# A minibinder against the toxin CcdB

The target is CcdB, a toxin from Pseudomonadota: MARFDVYEYKSMSVPVVLDMQADLLSDFVTCVVVPLVPEFTAGKEIAFKLKPVIQIREENYILMTTDMAAIKRKSLGKFVENIEKEHRQDVIEANDFLFQGL

The starting design is a 94-residue minibinder: MTPEERFALIRRLFQEAYDGMSPRSLILGVEVEKRPDALYVTLTVRGADGRPRVLRLRQFYEPWMDPDLTEEELAEMARHLLAFHDAELAAAAH

Co-folded model of the target and the binder:
């Protein structure tokens, strides 16, 4: 279980979520996640830096950074993919933009 | 429990989570608003420049409305969300 892991989620509007928890010692009852919503359905949400496009299994999603949520870890579905190699900087910059722009 | 009762519980749990935070927290207040599309958790926070700022968190409904969650699990979700944001604010303020 690692930061940048993508899991399926049982929601009609949020098919997958990105795990934002940074280390193994934070593997508790809840975890902080960011929804990933299909670009096809929500393309107008794209906002460079804050809500970047993330590619998962050849499909484009929008990282809904402002919708960050703490959920029960057992509510996570199947592991899909870790996106660190391709998207670490996108995620880090989005998170930094959210908190440092305050 | 009715949707209205569920919302009132969630709002109370966020207030309790906030009340239990350190006086040194950068989170200055919390409000929870139910809207047709989502719950909105609005944090008043101390920004990196010391000014009060508003951070609005759109919370998709499914995690909060899961009937299998206990009140204690919902409370932990609220506490964790606030603690995560407080830690990130503190890191940004250095």
């Amino acid at each position: 279980m690692a930061r940048f892991d993508v899991y399926e989620y049982k929601s009609m509007s949020v098919p997958v979520v990105l795990d934002m928890q940074a280390d193994l010692l934070s593997d508790f009852v809840t975890c902080v996640v960011v929804p990933l919503v299909p670009e096809f359905t929500a393309g107008k949400e794209i906002a460079f830096k804050l809500k970047p496009v993330i590619q998962i299994r050849e499909e484009n999603y929008i990282l809904m950074t402002t919708d960050m949520a703490a959920i029960k870890r057992k509510s996570l579905g199947k592991f899909v993919e870790n996106i660190e190699k391709e998207h670490r900087q996108d995620v880090i910059e989005a998170n930094d933009f959210l908190f440092q722009g305050l | 429990m009715t949707p209205e009762e569920r919302f009132a519980l969630i709002r109370r749990l966020f207030q309790e989570a906030y009340d239990g935070m350190s006086p040194r927290s950068l989170i200055l207040g919390v409000e929870v608003e139910k809207r047709p599309d989502a719950l909105y958790v609005t944090l008043t926070v101390r920004g990196a420049d010391g000014r009060p700022r508003v951070l609005r968190l759109r919370q998709f409904y499914e995690p909060w409305m899961d009937p299998d969650l206990t009140e204690e699990e919902l409370a932990e979700m609220a506490r964790h969300l606030l603690a995560f944001h407080d830690a990130e604010l503190a890191a940004a303020a250095h």

The site centres on target residues T66 to K72. The binder's third strand makes backbone hydrogen bonds along this stretch, and its second helix lies near target Y9. Its third helix runs from target K72 across V32 and M68 to F99.

All structures and binding effects described here are computed rather than measured in a laboratory. Each step mutates the binder and is compared with the best design so far.

## The third helix and its neighbouring strand

The first step is F to M at position 84, where the ring rests on target V32 and M68. Predicted affinity shows no real departure from the starting design, so F84 stays. Methionine keeps both contacts and reaches target L25, which suggests that a ring is not essential.

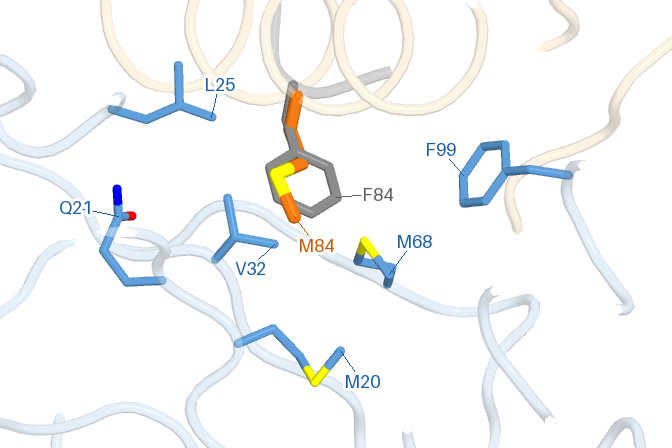
F to M at position 84, with the old side chain in gray, the new one in orange and target residues, including L25, V32 and M68, in blue. The close-ups each come from a single predicted structure, whose polar contacts are dashed; only those that persist from model to model count as bonds in the text.

The next step pairs E to L at position 73 with L to P at position 81. The glutamate forms a salt bridge with target K72, and the leucine touches target A69. The pair is predicted to underperform the starting design by a wide margin and is dropped. No reliable bound arrangement emerges. Proline may disrupt the helix and leucine cannot form the salt bridge, but their effects cannot be separated.

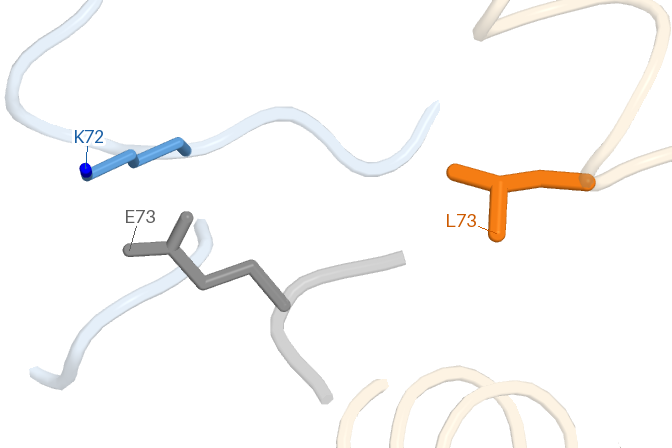
E to L at position 73 beside target K72, with the variant laid onto the earlier design's pose.

L to Y at position 55 comes with F to K at position 84. The leucine touches target L98 and L102, and the phenylalanine target V32 and M68. Together the mutations neither help nor hurt modelled binding, and neither is kept. Tyrosine retains only L102, while lysine preserves both contacts, probably through its hydrocarbon stem.

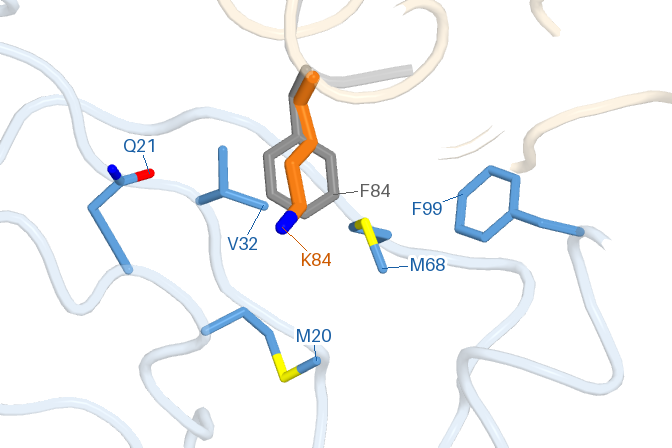
F to K at position 84, near target V32, M68 and F99.

## The second helix and target Y9

P to F at position 63 replaces a proline that touches target Y9 and I71. Given this mutation, the binder is expected to bind far better, and the variant becomes the best design so far. The ring keeps both contacts and adds target P35 and A69, while binder E62 gains hydrogen bonds to target Y9 and S13. Phenylalanine probably fills a hydrophobic recess that proline leaves partly empty.

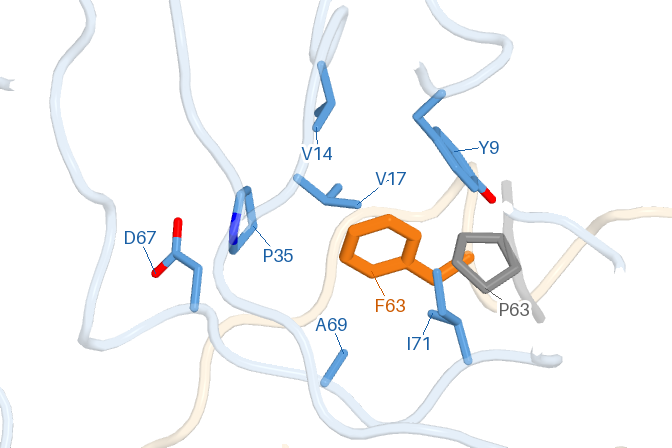
P to F at position 63, among target Y9, V17, P35, A69 and I71.

## Around target N95, D67 and K72

F to Y at position 84 adds a hydroxyl to the ring lying on target V32 and M68. The predicted interface becomes neither stronger nor weaker, so F84 remains. Tyrosine reaches target F99 and hydrogen-bonds to N95, a gain perhaps offset by the cost of removing water from the hydroxyl.

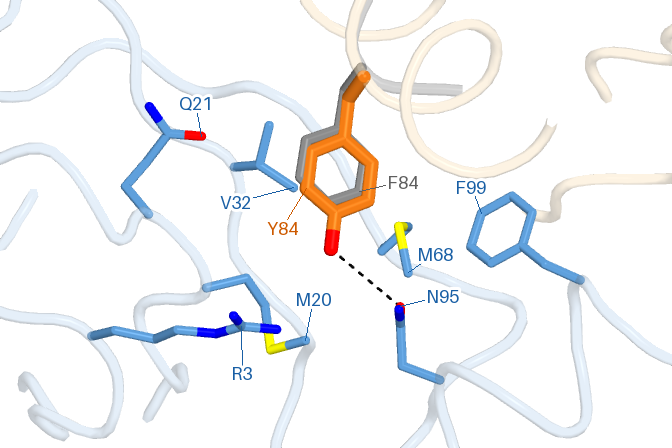
F to Y at position 84, with target V32, M68, N95 and F99.

R to I at position 58 removes an arginine that forms salt bridges with target E45 and D67 but sits near the positive K51. Computed affinity holds level, and arginine stays. Isoleucine lies against target D67, with a backbone hydrogen bond to T66. Lost attraction and relieved repulsion may roughly cancel.

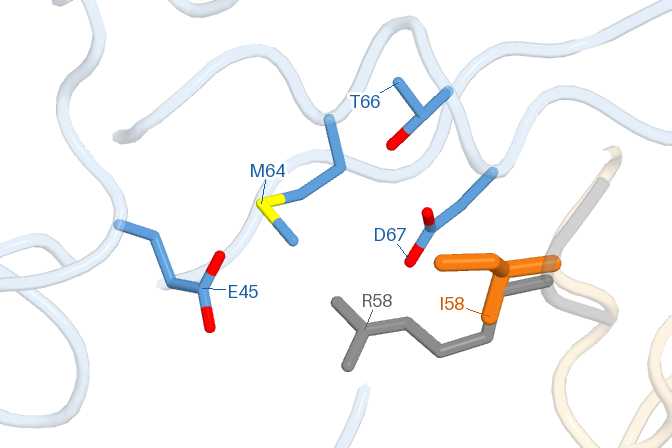
R to I at position 58, near target E45, T66 and D67.

E to Q at position 88 alters a residue that hydrogen-bonds to target N95 and leans on F99. The variant is predicted to match the best design so far and is set aside. Glutamine makes the same contacts, so the charge appears dispensable.

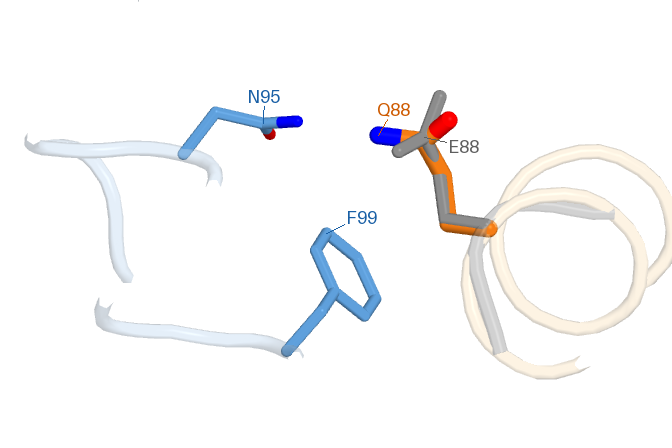
E to Q at position 88, beside target N95 and F99.

E to D at position 73 is combined with A to R at position 92. The glutamate pairs with target K72, and the alanine touches target F99 and Q100. The combination helps predicted binding, and both mutations are carried forward. Aspartate forms salt bridges with target K72 and K74, while arginine lies along target F99 and pairs with D96. Better charge matching is a plausible cause, though neither mutation is tested alone.

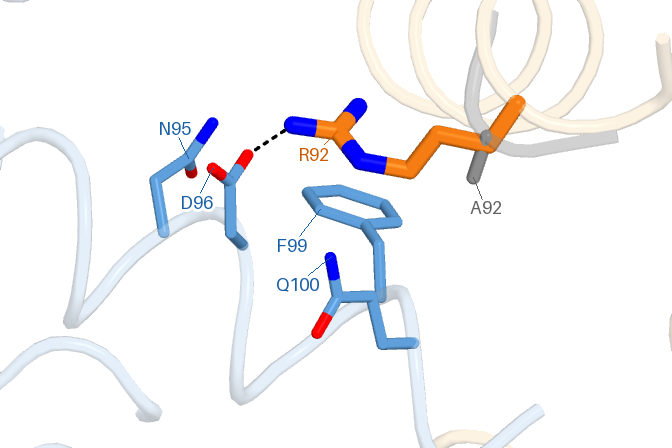
A to R at position 92, with target D96, F99 and Q100.

## The target's loops and its K72 side chain

A to P at position 48 changes a loop residue that only grazes target L102. With proline, the binder is expected to bind no differently, and alanine stays. The contact remains marginal, which probably explains the indifference.

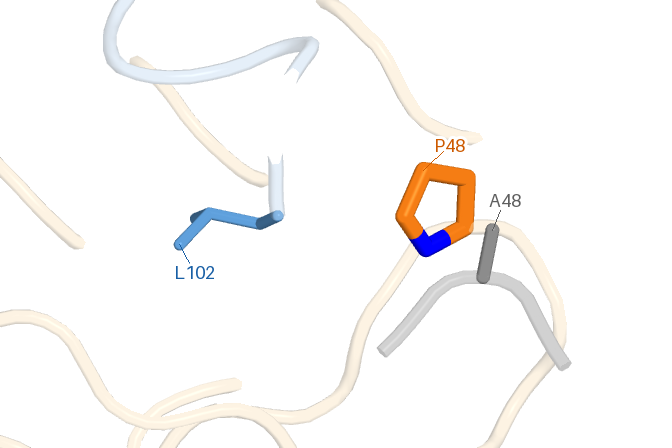
A to P at position 48, near target L102.

E to M at position 62 replaces a residue that hydrogen-bonds to target Y9, S11 and S13. The modelled interface is about as strong as before, and the mutation is not kept. Methionine lies against target Y9, S11 and V14, apparently an even exchange.

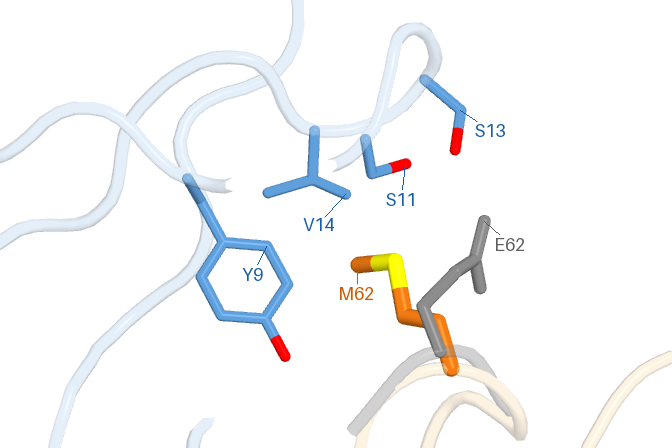
E to M at position 62, with target Y9, S11, S13 and V14.

E to Q at position 76 neutralises a salt-bridge partner of target K72. Predicted affinity is essentially unchanged, so glutamate remains. Glutamine hydrogen-bonds to the same lysine, which may suffice with binder D73 supplying a negative charge nearby.

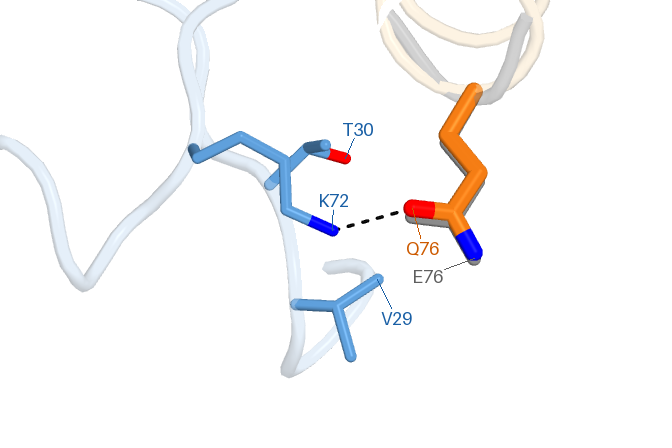
E to Q at position 76, near target V29, T30 and K72.

E to P at position 62 again removes the glutamate bonded to target Y9, S11 and S13. The variant stands level with the best design so far in predicted binding and is not adopted. Only the backbone hydrogen bond with Y9 survives. Taken with the methionine result, this suggests that the side chain here contributes little.

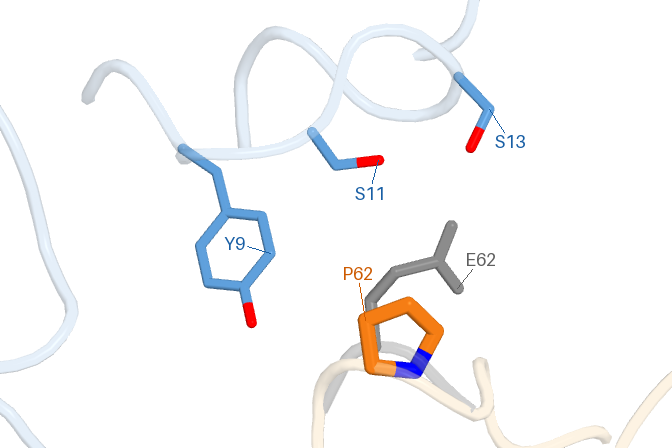
E to P at position 62, beside target Y9, S11 and S13.

## The target's central strand and terminal helix

M to W at position 77 enlarges a residue lying along target A70, I71 and K72. The mutation badly hurts modelled binding and is rejected. Tryptophan touches A70 and hydrogen-bonds to its backbone, but loses I71 and K72. The rigid ring probably cannot follow a surface that flexible methionine fits.

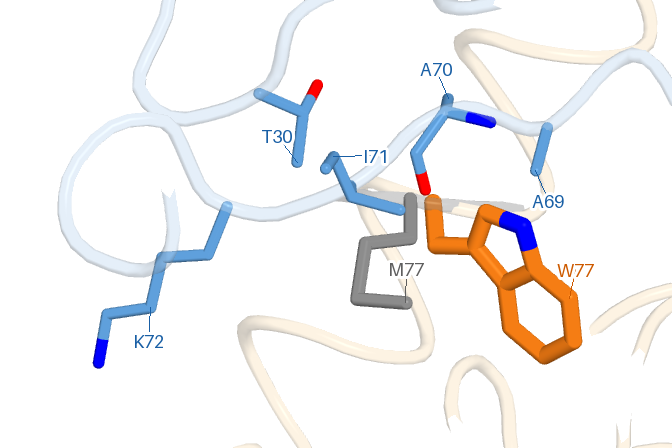
M to W at position 77, with target A70, I71 and K72.

L to M at position 55 accompanies D to T at position 68. The leucine contacts target L98 and L102, while the aspartate just brushes target K10 and K74. Given both mutations, the binder is expected to bind much as before, and neither is retained. Methionine adds target F99, and threonine makes no lasting contact. Both positions may be tolerant, or small effects may cancel.

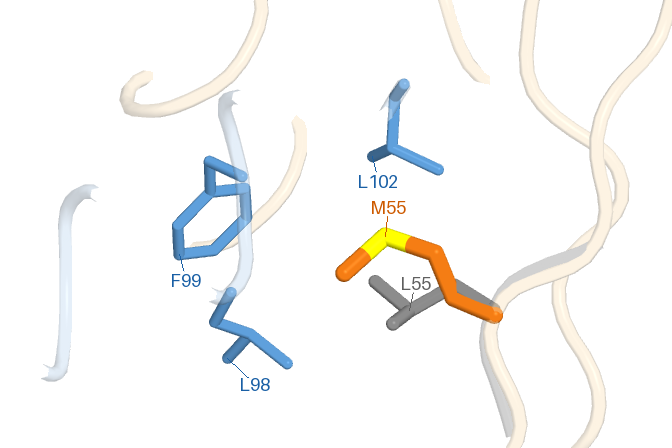
L to M at position 55, near target L98, F99 and L102.

## The surfaces around target Y9 and F99

F to P at position 63 restores the starting residue in place of a ring that now touches target Y9, V17, P35, A69 and I71. The predicted interface becomes weaker, so F63 stays. Proline reaches only Y9 and I71, supporting the inference that filling this recess matters.

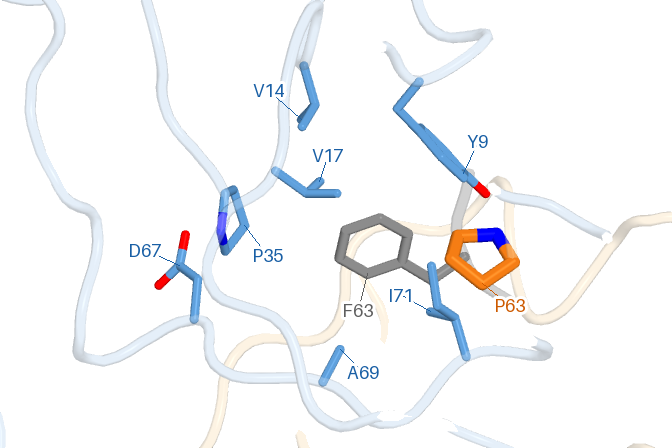
F to P at position 63, among target Y9, V17, P35, A69 and I71.

L to I at position 89 reshapes a side chain resting on target F99 and L102. Computed affinity shows no real change, and leucine is kept. Isoleucine touches the same residues, so either branching pattern seems to fit.

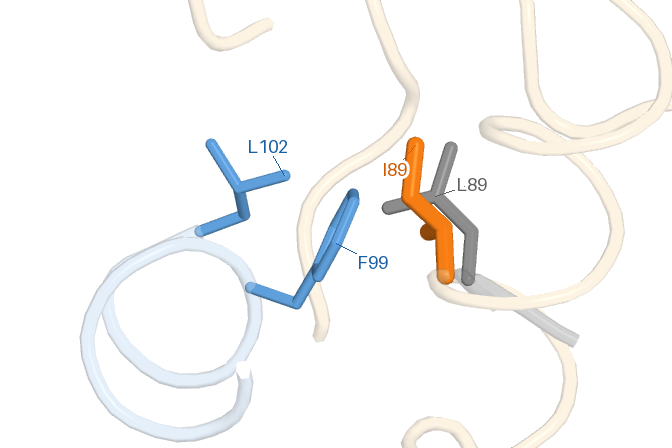
L to I at position 89, beside target F99 and L102.

H to V at position 85 replaces a histidine that sits against target F99. The variant is predicted to outperform the best design so far and takes its place. Valine keeps the contact, and binder L57 and L81 now reach target M68. A smaller, nonpolar side chain may suit this hydrophobic patch and let its neighbours settle closer.

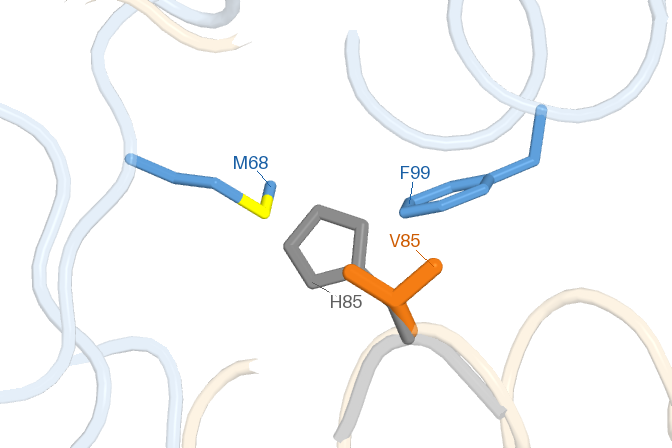
H to V at position 85, with target M68 and F99.

## The whole interface

The best design overall is: MTPEERFALIRRLFQEAYDGMSPRSLILGVEVEKRPDALYVTLTVRGADGRPRVLRLRQFYEFWMDPDLTEEDLAEMARHLLAFVDAELAARAH

It differs from the start by P to F at position 63, E to D at position 73, H to V at position 85 and A to R at position 92. It is predicted to bind far better than the starting design, and its interface is modelled with confidence.

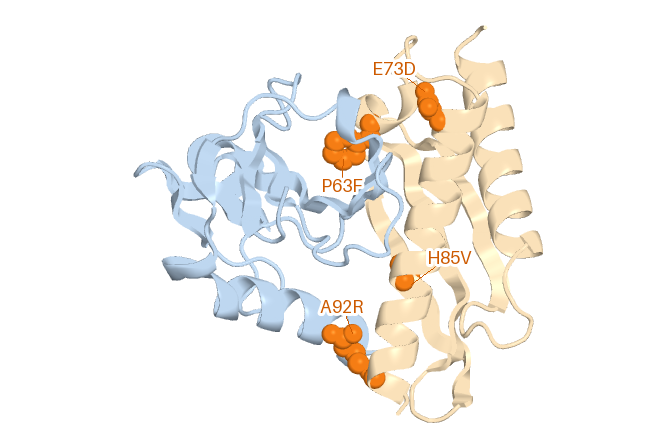
The final complex, with the target in pale blue, the binder in pale orange and the side chains that differ from the start as orange spheres.

## What CcdB wants from a binder

The predictions favour well-fitted hydrophobic side chains beside a strand that hydrogen-bonds to the target's backbone. The clearest preference is for phenylalanine at binder position 63, against target Y9, V17, P35, A69 and I71. Flexible methionine suits binder position 77, and small, nonpolar valine suits position 85. Binder D73 and R92 are favoured as a pair, facing target K72 and D96. Binder F60 and H80 also make broad contact, but their contributions are untested.

There is more latitude at binder position 84, where every side chain tried still covers target V32 and M68. The mutations tried at binder positions 48, 55, 58, 62, 68, 76, 88 and 89 likewise leave predicted binding about level, and an added hydrogen bond is no guarantee of a gain.

The predictions argue against proline at position 63, bulky tryptophan at position 77, and the combination of a helix proline at position 81 with loss of the negative charge at position 73.